A minibinder against a Vibrio S24 family peptidase

We begin with a 92-residue minibinder that lays its second strand alongside a strand of its target, an S24 family peptidase from Vibrio. Every structure here is computed, and every verdict on binding is a prediction from a modelled interface, not a measurement.

The target: MTVTVSQFDSPATEYQSLNELNLHELVVGEKAHAVFFSKAQGHNLRSRGIFHGDLLVANRAITPKHGDIVIAVVDGELLCRVFDKARSLLLSDSDTAIPCQEEVIIEATVTASLRAHRPLL

The starting design: GIRLYLNKGKGAVFIMSAEDAQKIVEYLEENGIEVTKETLEKIAEELWIEQGFEGYSKEALEAFKDFVTEPATVMALLMQNSKELKEKKKNQ

In silico complex, binder last:
Amino acid sequence: MTVTVSQFDSPATEYQSLNELNLHELVVGEKAHAVFFSKAQGHNLRSRGIFHGDLLVANRAITPKHGDIVIAVVDGELLCRVFDKARSLLLSDSDTAIPCQEEVIIEATVTASLRAHRPLL
Amino acid sequence: GIRLYLNKGKGAVFIMSAEDAQKIVEYLEENGIEVTKETLEKIAEELWIEQGFEGYSKEALEAFKDFVTEPATVMALLMQNSKELKEKKKNQ
């Protein structure tokens, strides 16, 4: 409606409201039972900004779409891959594509990754 | 829950639910325990036994302790903020 100067007129009040935002609610949300954490291993998803040692936040209630990063179990191993829905493949930067067959279980869709650049304790 | 996978050439890999992360934070707060690498390692050892993982190698246990104490994991634990979680539980 009007051009709002309130974004700049009362920054303390607006910033206090934003400062009350819970990062847990933004990342995990109300479906915490569907969210889990896992550690990324290896370097085969660097093209997607995921590096060795990153903490992956994943949600099993999200049906993966084409191009999503997924956590899958293949031959008893936990893997992180790009989902090529059109070809039913699990892809990475360098590894051989894995066909999505009955033995492949897509556990969850990765929604975020966290990387700490300094020790926190 | 917590799940363990043995990946060839990479060792043990873990999944920890957000609910279990919350339980760790609640336990620390309820008992007045300072969050340190040492206290988190002790909690990880207790979780290891609770999950029934005693049959796995010492290397797997050490990998789990490393996972729980990793800076990114600690960041996720601190995001739980027990004060805000208590307020959220009261509103349910």
């Amino acid at each position: 409606m009007t051009v709002t100067v309130s974004q700049f007129d009362s920054p303390a009040t607006e910033y206090q409201s934003l400062n009350e935002l819970n990062l847990h609610e933004l990342v995990v949300g109300e479906k915490a039972h569907a969210v889990f954490f896992s550690k990324a291993q290896g370097h085969n998803l660097r093209s997607r900004g995921i590096f060795h040692g990153d903490l992956l936040v994943a949600n099993r209630a999200i049906t993966p779409k084409h191009g999503d990063i997924v956590i899958a179990v293949v031959d008893g191993e936990l893997l992180c891959r790009v989902f090529d829905k059109a070809r039913s493949l699990l892809l990475s930067d360098s590894d051989t594509a894995i066909p999505c067959q009955e033995e492949v279980i897509i556990e969850a869709t990765v929604t975020a990754s966290l990387r700490a650049h300094r020790p926190l304790l | 829950g917590i799940r363990l996978y043995l990946n060839k050439g990479k060792g043990a890999v873990f999944i920890m639910s957000a609910e279990d992360a919350q339980k760790i934070v609640e336990y620390l707060e309820e008992n007045g325990i300072e969050v340190t690498k040492e206290t988190l390692e002790k909690i990880a050892e207790e979780l290891w036994i609770e999950q029934g993982f005693e049959g796995y190698s010492k290397e797997a246990l050490e990998a789990f302790k490393d996972f729980v104490t990793e800076p990114a994991t600690v960041m996720a634990l601190l995001m739980q903020n027990s004060k805000e979680l208590k307020e959220k539980k009261k509103n349910q």

Binder Phe14, Met16 and Ala18 hydrogen-bond through their backbones to target Ser38, Phe37 and Val35. On the binder's first strand, Tyr5 and Asn7 meet the target around Leu78, while the binder's third helix reaches target Lys39, Leu55 and Leu120. Each mutant is made from the best design so far, the incumbent, and compared with it. Substitutions are always in the binder.

1. We change Phe14 to His and Glu19 to Thr. The Phe14 backbone bonds to target Ser38, and Glu19 rests against target His33. From what the model says, the pair likely diminishes binding. Both new residues only graze the target, and binder Lys8 loses target Glu77. We cannot divide the blame between the substitutions.

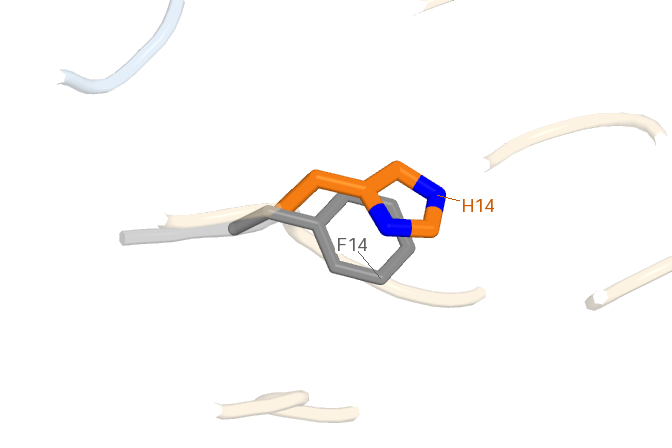
Phe14 to His, with the old side chain gray and the new orange; target residues, blue in close-ups, are too distant to appear here. Each close-up shows one of several predicted models, with close polar atoms joined by dashes; only those that persist from model to model count as bonds in the text.

2. Next comes Ala12 to Ile, where the alanine just brushes target Gln41. Probably, this leaves the binder holding the target about as tightly. Isoleucine makes the same faint contact, so its extra bulk seems to find nothing to grip.

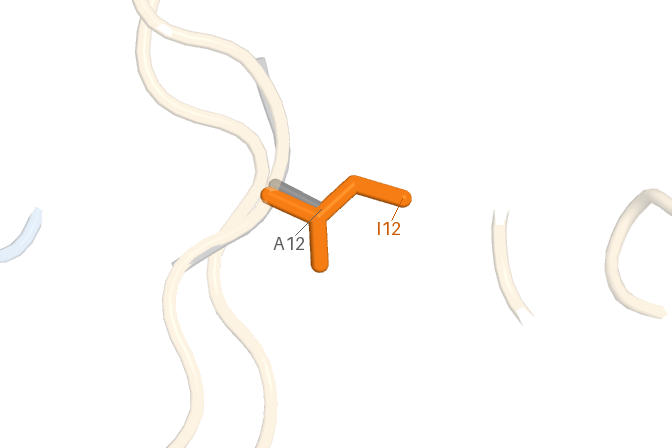
Ala12 to Ile, with no target residue near enough to draw.

3. We take Val13 to Ile, replacing a side chain that lies against target Leu78. This mutant's predicted affinity is similar to the incumbent's. Isoleucine leans on target Gln41 instead, apparently an even trade.

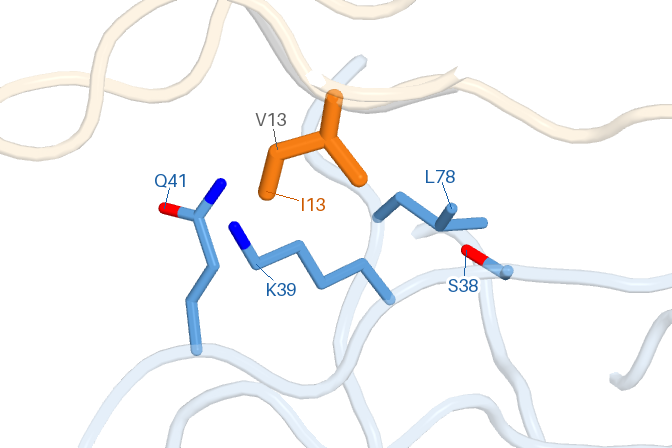
Val13 to Ile, with target Ser38, Lys39, Gln41 and Leu78.

4. Now we change Tyr5 to Glu. The tyrosine sits on target Val73 and Leu78. Introducing glutamate is predicted to lower binding sharply. The model cannot place this mutant reliably, so its contacts are unknown. A charged group is presumably a poor replacement for a ring covering a hydrophobic patch.

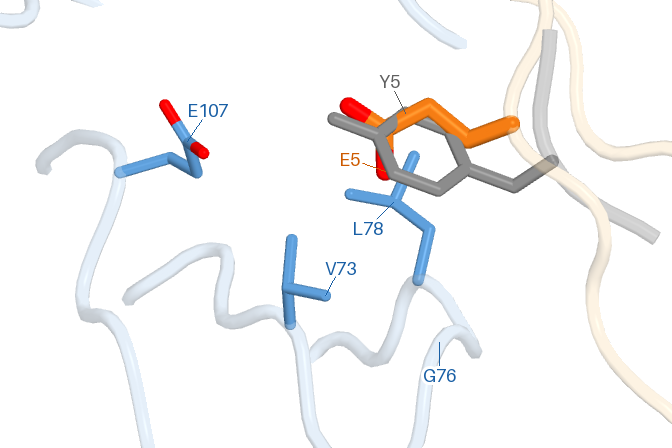
Tyr5 to Glu, overlaid on the incumbent's pose, with target Val73, Gly76, Leu78 and Glu107.

5. This mutant combines Met16 to Ile with Val35 to Leu. Met16 pairs its backbone with target Phe37, and binder Val35 touches target Leu121. Compared with the incumbent, the combination produces looser predicted binding. Both contacts survive, and Ile16 adds packing against Phe37. Elsewhere, the third helix gains some contacts, but binder Val13 leaves target Leu78 and binder Phe67 leaves target Ser38 and Lys39. Those losses may outweigh the gains.

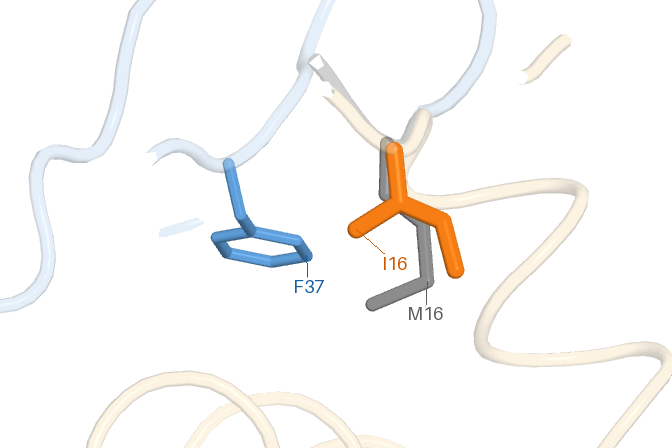
Met16 to Ile, with target Phe37.

6. We turn Asn7 to Ile. The asparagine lies against target Glu77 and hydrogen-bonds to the backbone of target Leu78. Our model estimates that the substitution greatly diminishes binding. No dependable arrangement of the complex emerges. Isoleucine's side chain cannot make that hydrogen bond, which is a plausible cause.

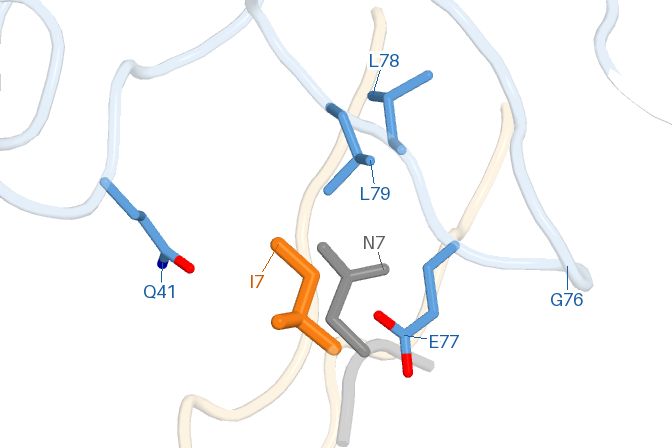
Asn7 to Ile, with target Gln41, Glu77 and Leu78 among its neighbours.

7. On the third helix we change Glu70 to Thr. The glutamate forms a salt bridge with target Lys39. By the model's account, this likely enhances binding, and the mutant becomes the incumbent. Thr70 only skims target Lys39 and Gly53, but binder Asp66 takes over the salt bridge and binder Lys10 bonds to the backbone of target Gln41. The benefit may therefore be indirect, coming from how other residues settle.

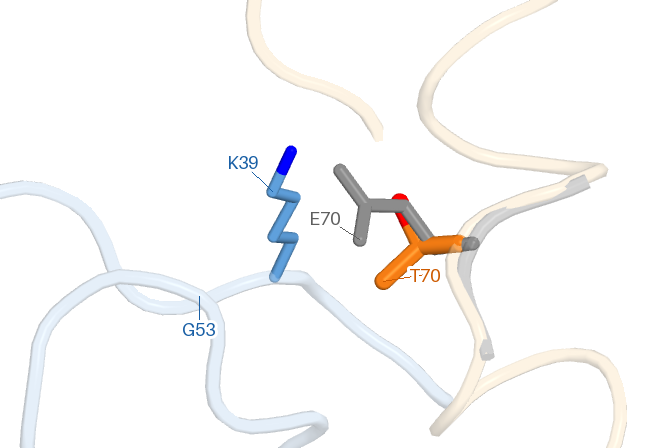
Glu70 to Thr, with target Lys39 and Gly53.

8. With Thr70 in place, we try Met75 to Asp. The methionine nestles against target Leu114, Ala116 and Leu120. Probably, the binder holds on about as tightly as before. Of those partners, aspartate keeps only Leu120. The contacts do not explain why a charge is tolerated here, and we retain methionine.

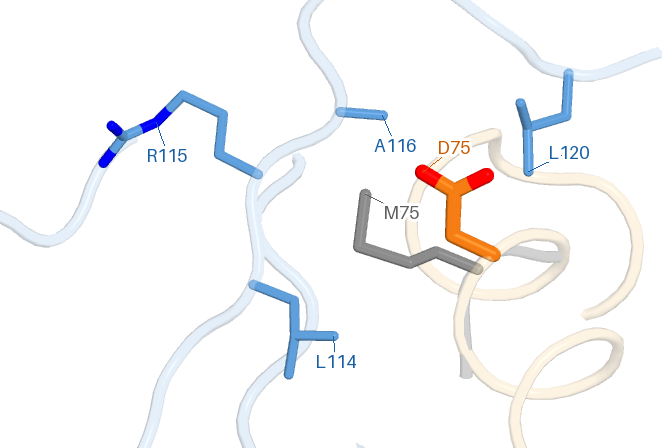
Met75 to Asp, with target Leu114, Arg115, Ala116 and Leu120.

9. Here Asn7 to Ile comes with Lys37 to Glu. Asn7 engages target Glu77 and the Leu78 backbone, while Lys37 hardly reaches target Leu121. Predicted affinity is far lower than the incumbent's. Ile7 still touches Glu77 but lacks the hydrogen bond, and binder Lys8 and Lys10 lose their bonds to the target too. Glu37 stays peripheral. Given mutant 6, Ile7 is probably enough to explain the drop.

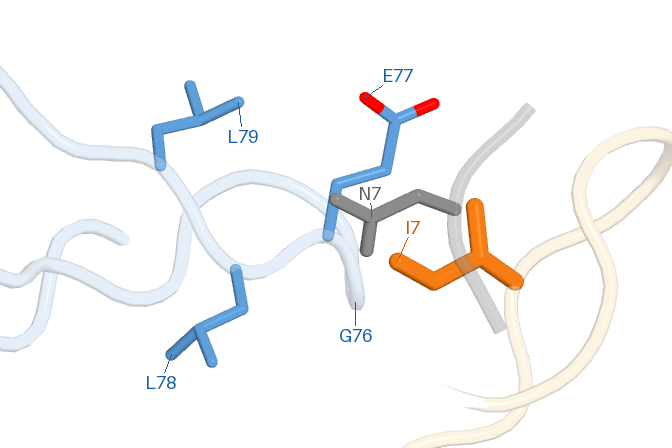
Asn7 to Ile, with target Gly76, Glu77, Leu78 and Leu79.

10. We change Phe14 to Thr, at the position whose backbone bonds to target Ser38. Introducing threonine is expected to lower binding. That bond persists, but binder Lys10, Ala76 and Met79 lose interactions with target Gln41, Phe37 and Val27. Perhaps phenylalanine supports the binder's own packing, which would also fit the histidine in mutant 1.

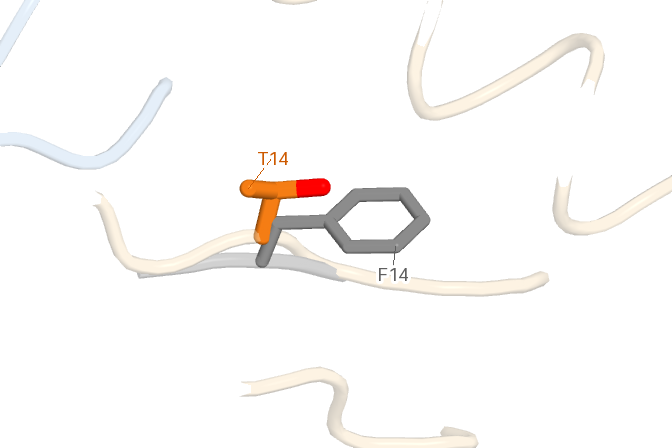
Phe14 to Thr, with no target residue within drawing range.

11. We pair Tyr5 to Val with Glu19 to His. Tyr5 covers target Val73 and Leu78, and Glu19 now only brushes target Ala32 and His33. Against the incumbent, the pair produces much looser modelled binding. His19 packs against both its neighbours and hydrogen-bonds to His33, but Val5 no longer reaches Val73. In light of mutant 4, losing the ring is the likelier cause.

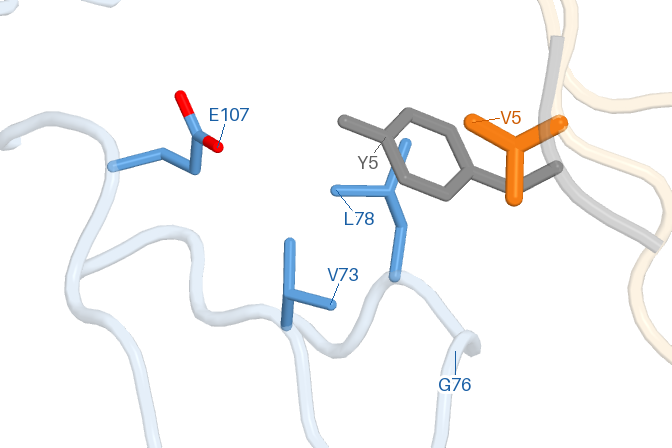
Tyr5 to Val, with target Val73, Gly76, Leu78 and Glu107.

12. Next are Val35 to Ala and Phe67 to Val. Binder Val35 meets target Leu121, and Phe67 lies over target Ser38 and Lys39. Our model estimates essentially no change in binding. Both smaller residues nearly lose touch, but the binder shifts, bringing its Gln22 to target His24 and its Thr70 to target Leu55. Such gains may offset the losses. Neither substitution is kept.

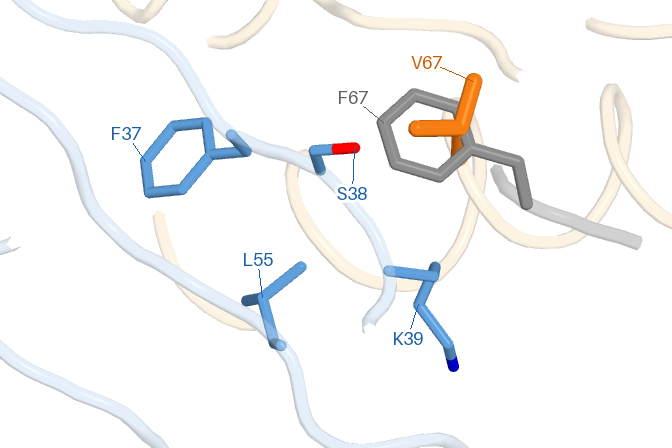
Phe67 to Val, with target Phe37, Ser38, Lys39 and Leu55.

13. We shorten Glu19 to Asp, where contact with target Ala32 and His33 is slight. From what the model says, this likely has no real effect on binding. Aspartate sits just as loosely, suggesting that side-chain length matters little at this edge. Glutamate stays.

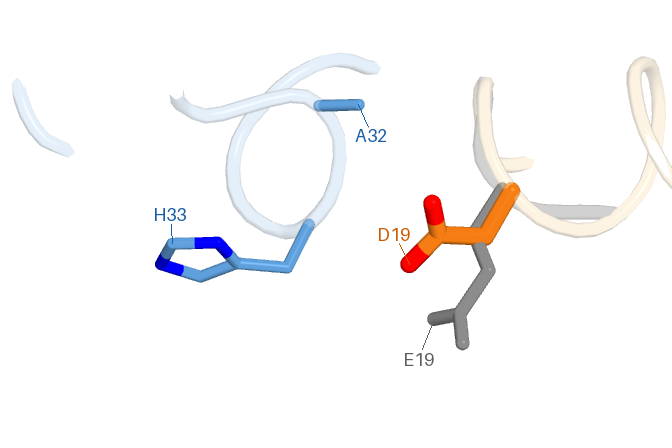
Glu19 to Asp, with target Ala32 and His33.

14. Now we take Ala18 to Leu. The alanine sits among target Ala32, Val35 and Phe37, pairing its backbone with that valine. Probably, leucine leaves the binder gripping more tightly, so it joins Thr70 in the incumbent. Leu18 keeps the backbone bond and trades Ala32 for target Val28. The binder shifts, and its Phe67 and Pro71 meet target Phe37. Better hydrophobic packing around that ring may be the reason.

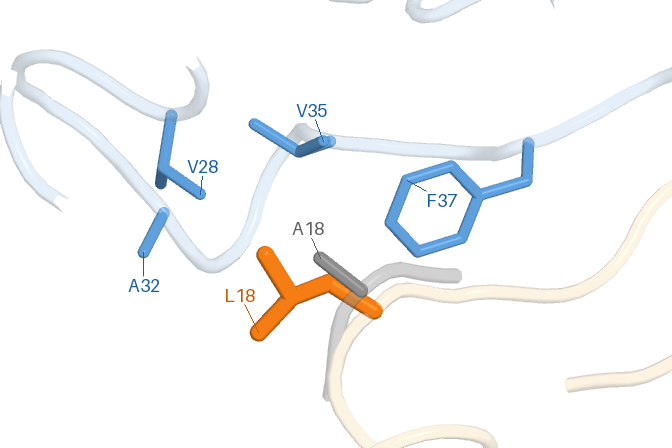
Ala18 to Leu, with target Val28, Ala32, Val35 and Phe37.

15. This mutant carries Val13 to Leu and Glu19 to Ala. Val13 touches target Gln41 and Leu78, and Glu19 grazes target His33. Its predicted affinity is lower than the incumbent's. Leu13 keeps the same partners, while Ala19 has no lasting contact. The binder moves, and its Phe67 and Pro71 leave target Phe37. That may be the cost, though we cannot assign it to either substitution.

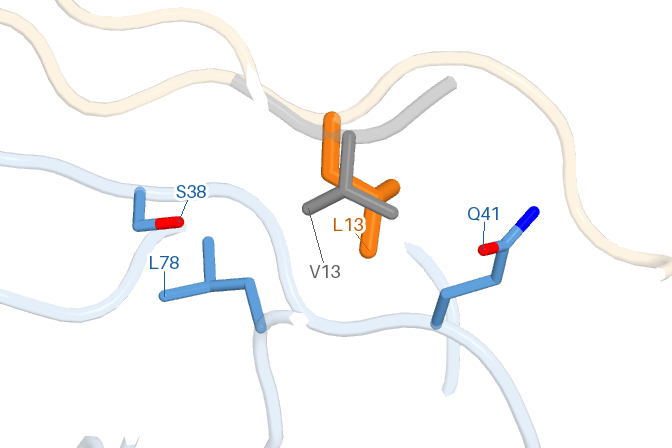
Val13 to Leu, with target Ser38, Gln41 and Leu78.

16. We change Ile15 to His, where isoleucine presses against target Phe36. Introducing histidine is predicted to lower binding severely. It touches both Phe36 and target Ser38, but binder Tyr5 loses target Val73. A polar ring probably fits badly in this hydrophobic spot and disturbs the neighbouring strand.

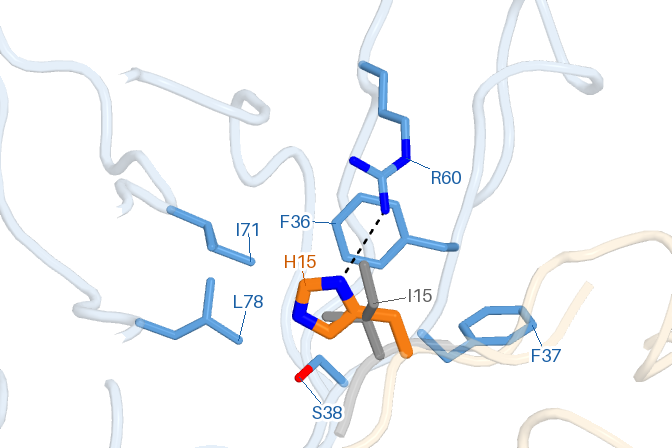
Ile15 to His, with target residues including Phe36, Ser38 and Leu78.

17. We combine Ala12 to Pro with Leu18 to Ala. Ala12 scarcely meets target Gln41, while Leu18 contacts target Val28, Val35 and Phe37. Compared with the incumbent, the pair produces tighter predicted binding, and both are carried forward. Ala18 keeps those partners and adds target Ala32. Pro12 itself makes little contact, but binder Asn7 and Gly11 gain hydrogen bonds to Gln41. Since only proline separates this design from mutant 7, it probably drives the gain, perhaps by steadying the nearby turn.

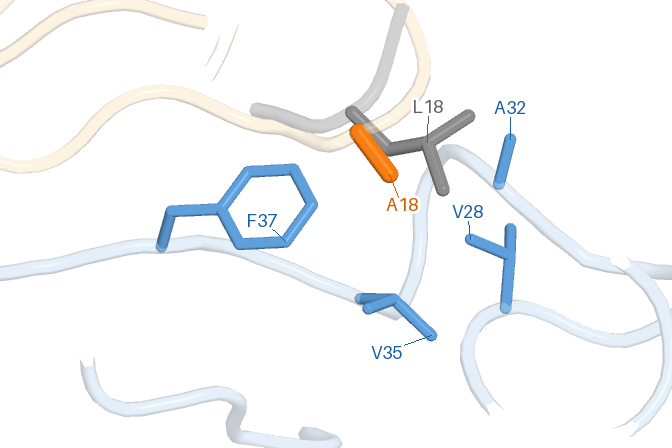
Leu18 to Ala, with target Val28, Ala32, Val35 and Phe37.

18. Next we try Ile15 to Ala with Asn81 to Asp. Ile15 rests on target Phe36 and Leu78. Asn81 hydrogen-bonds to the backbones of target Leu21 and Leu23 and lies against the latter. Our model estimates that the pair diminishes binding. Ala15 loses Leu78, and Asp81 loses the hydrogen bonds. Either could matter: alanine fills less space, and aspartate lacks the amide's donor group.

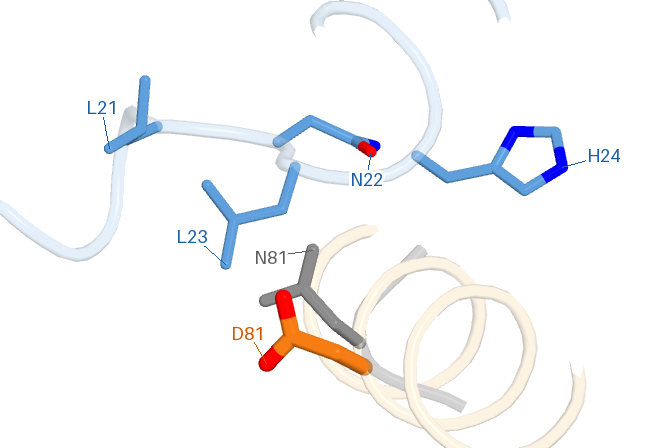
Asn81 to Asp, with target Leu21, Asn22, Leu23 and His24.

19. We change Asn81 to His, replacing the amide that bonds to target Leu21 and Leu23. From what the model says, this likely diminishes binding greatly. His81 finds no stable contact, and binder Gln22 and Leu85 lose target His24 and Glu20. Like aspartate, histidine seems unable to reproduce asparagine's fit to the target backbone.

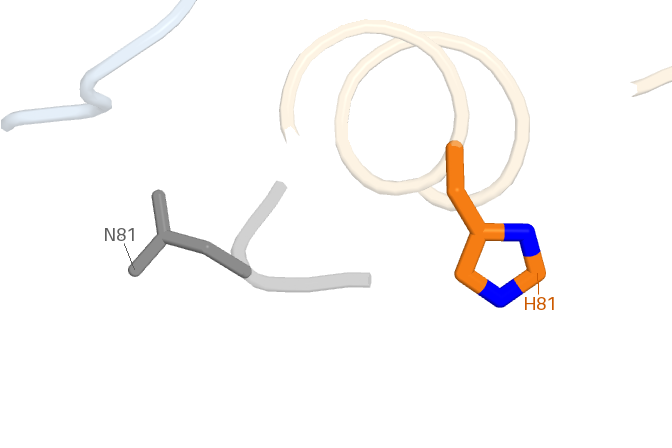
Asn81 to His, with the incumbent overlaid on the mutant's pose and no target residue close enough to show.

The best design overall is mutant 17, with a confidently modelled interface and far better predicted binding than the start. Because position 18 returns to alanine, its only net substitutions are Ala12 to Pro and Glu70 to Thr.

The final design: GIRLYLNKGKGPVFIMSAEDAQKIVEYLEENGIEVTKETLEKIAEELWIEQGFEGYSKEALEAFKDFVTTPATVMALLMQNSKELKEKKKNQ

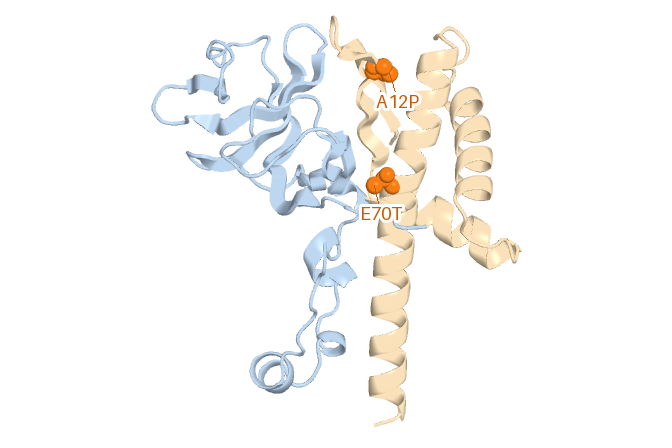
The whole final complex, with the target pale blue, the binder pale orange and side chains that differ from the start as orange spheres.

So what does this target want? The predictions favor a binder that pairs its backbone with the target strand from Val35 to Ser38 and covers the hydrophobic surface beside it. That means an aromatic Tyr5 over target Val73 and Leu78, an aliphatic Ile15 against target Phe36 and Leu78, and a nonpolar residue at binder position 18 beside target Phe37. They also favor asparagine at binder positions 7 and 81, where a compact amide can bond to the target backbone.

Around that core, the predictions prefer Pro12, Phe14 and Thr70 in the binder, apparently in part for how they position other residues. Binder positions 13, 19, 35, 67 and 75 each tolerate some change, without predicted gain. The things to avoid are a small or charged residue at 5, a polar ring at 15, and the loss of either amide, at 7 or 81.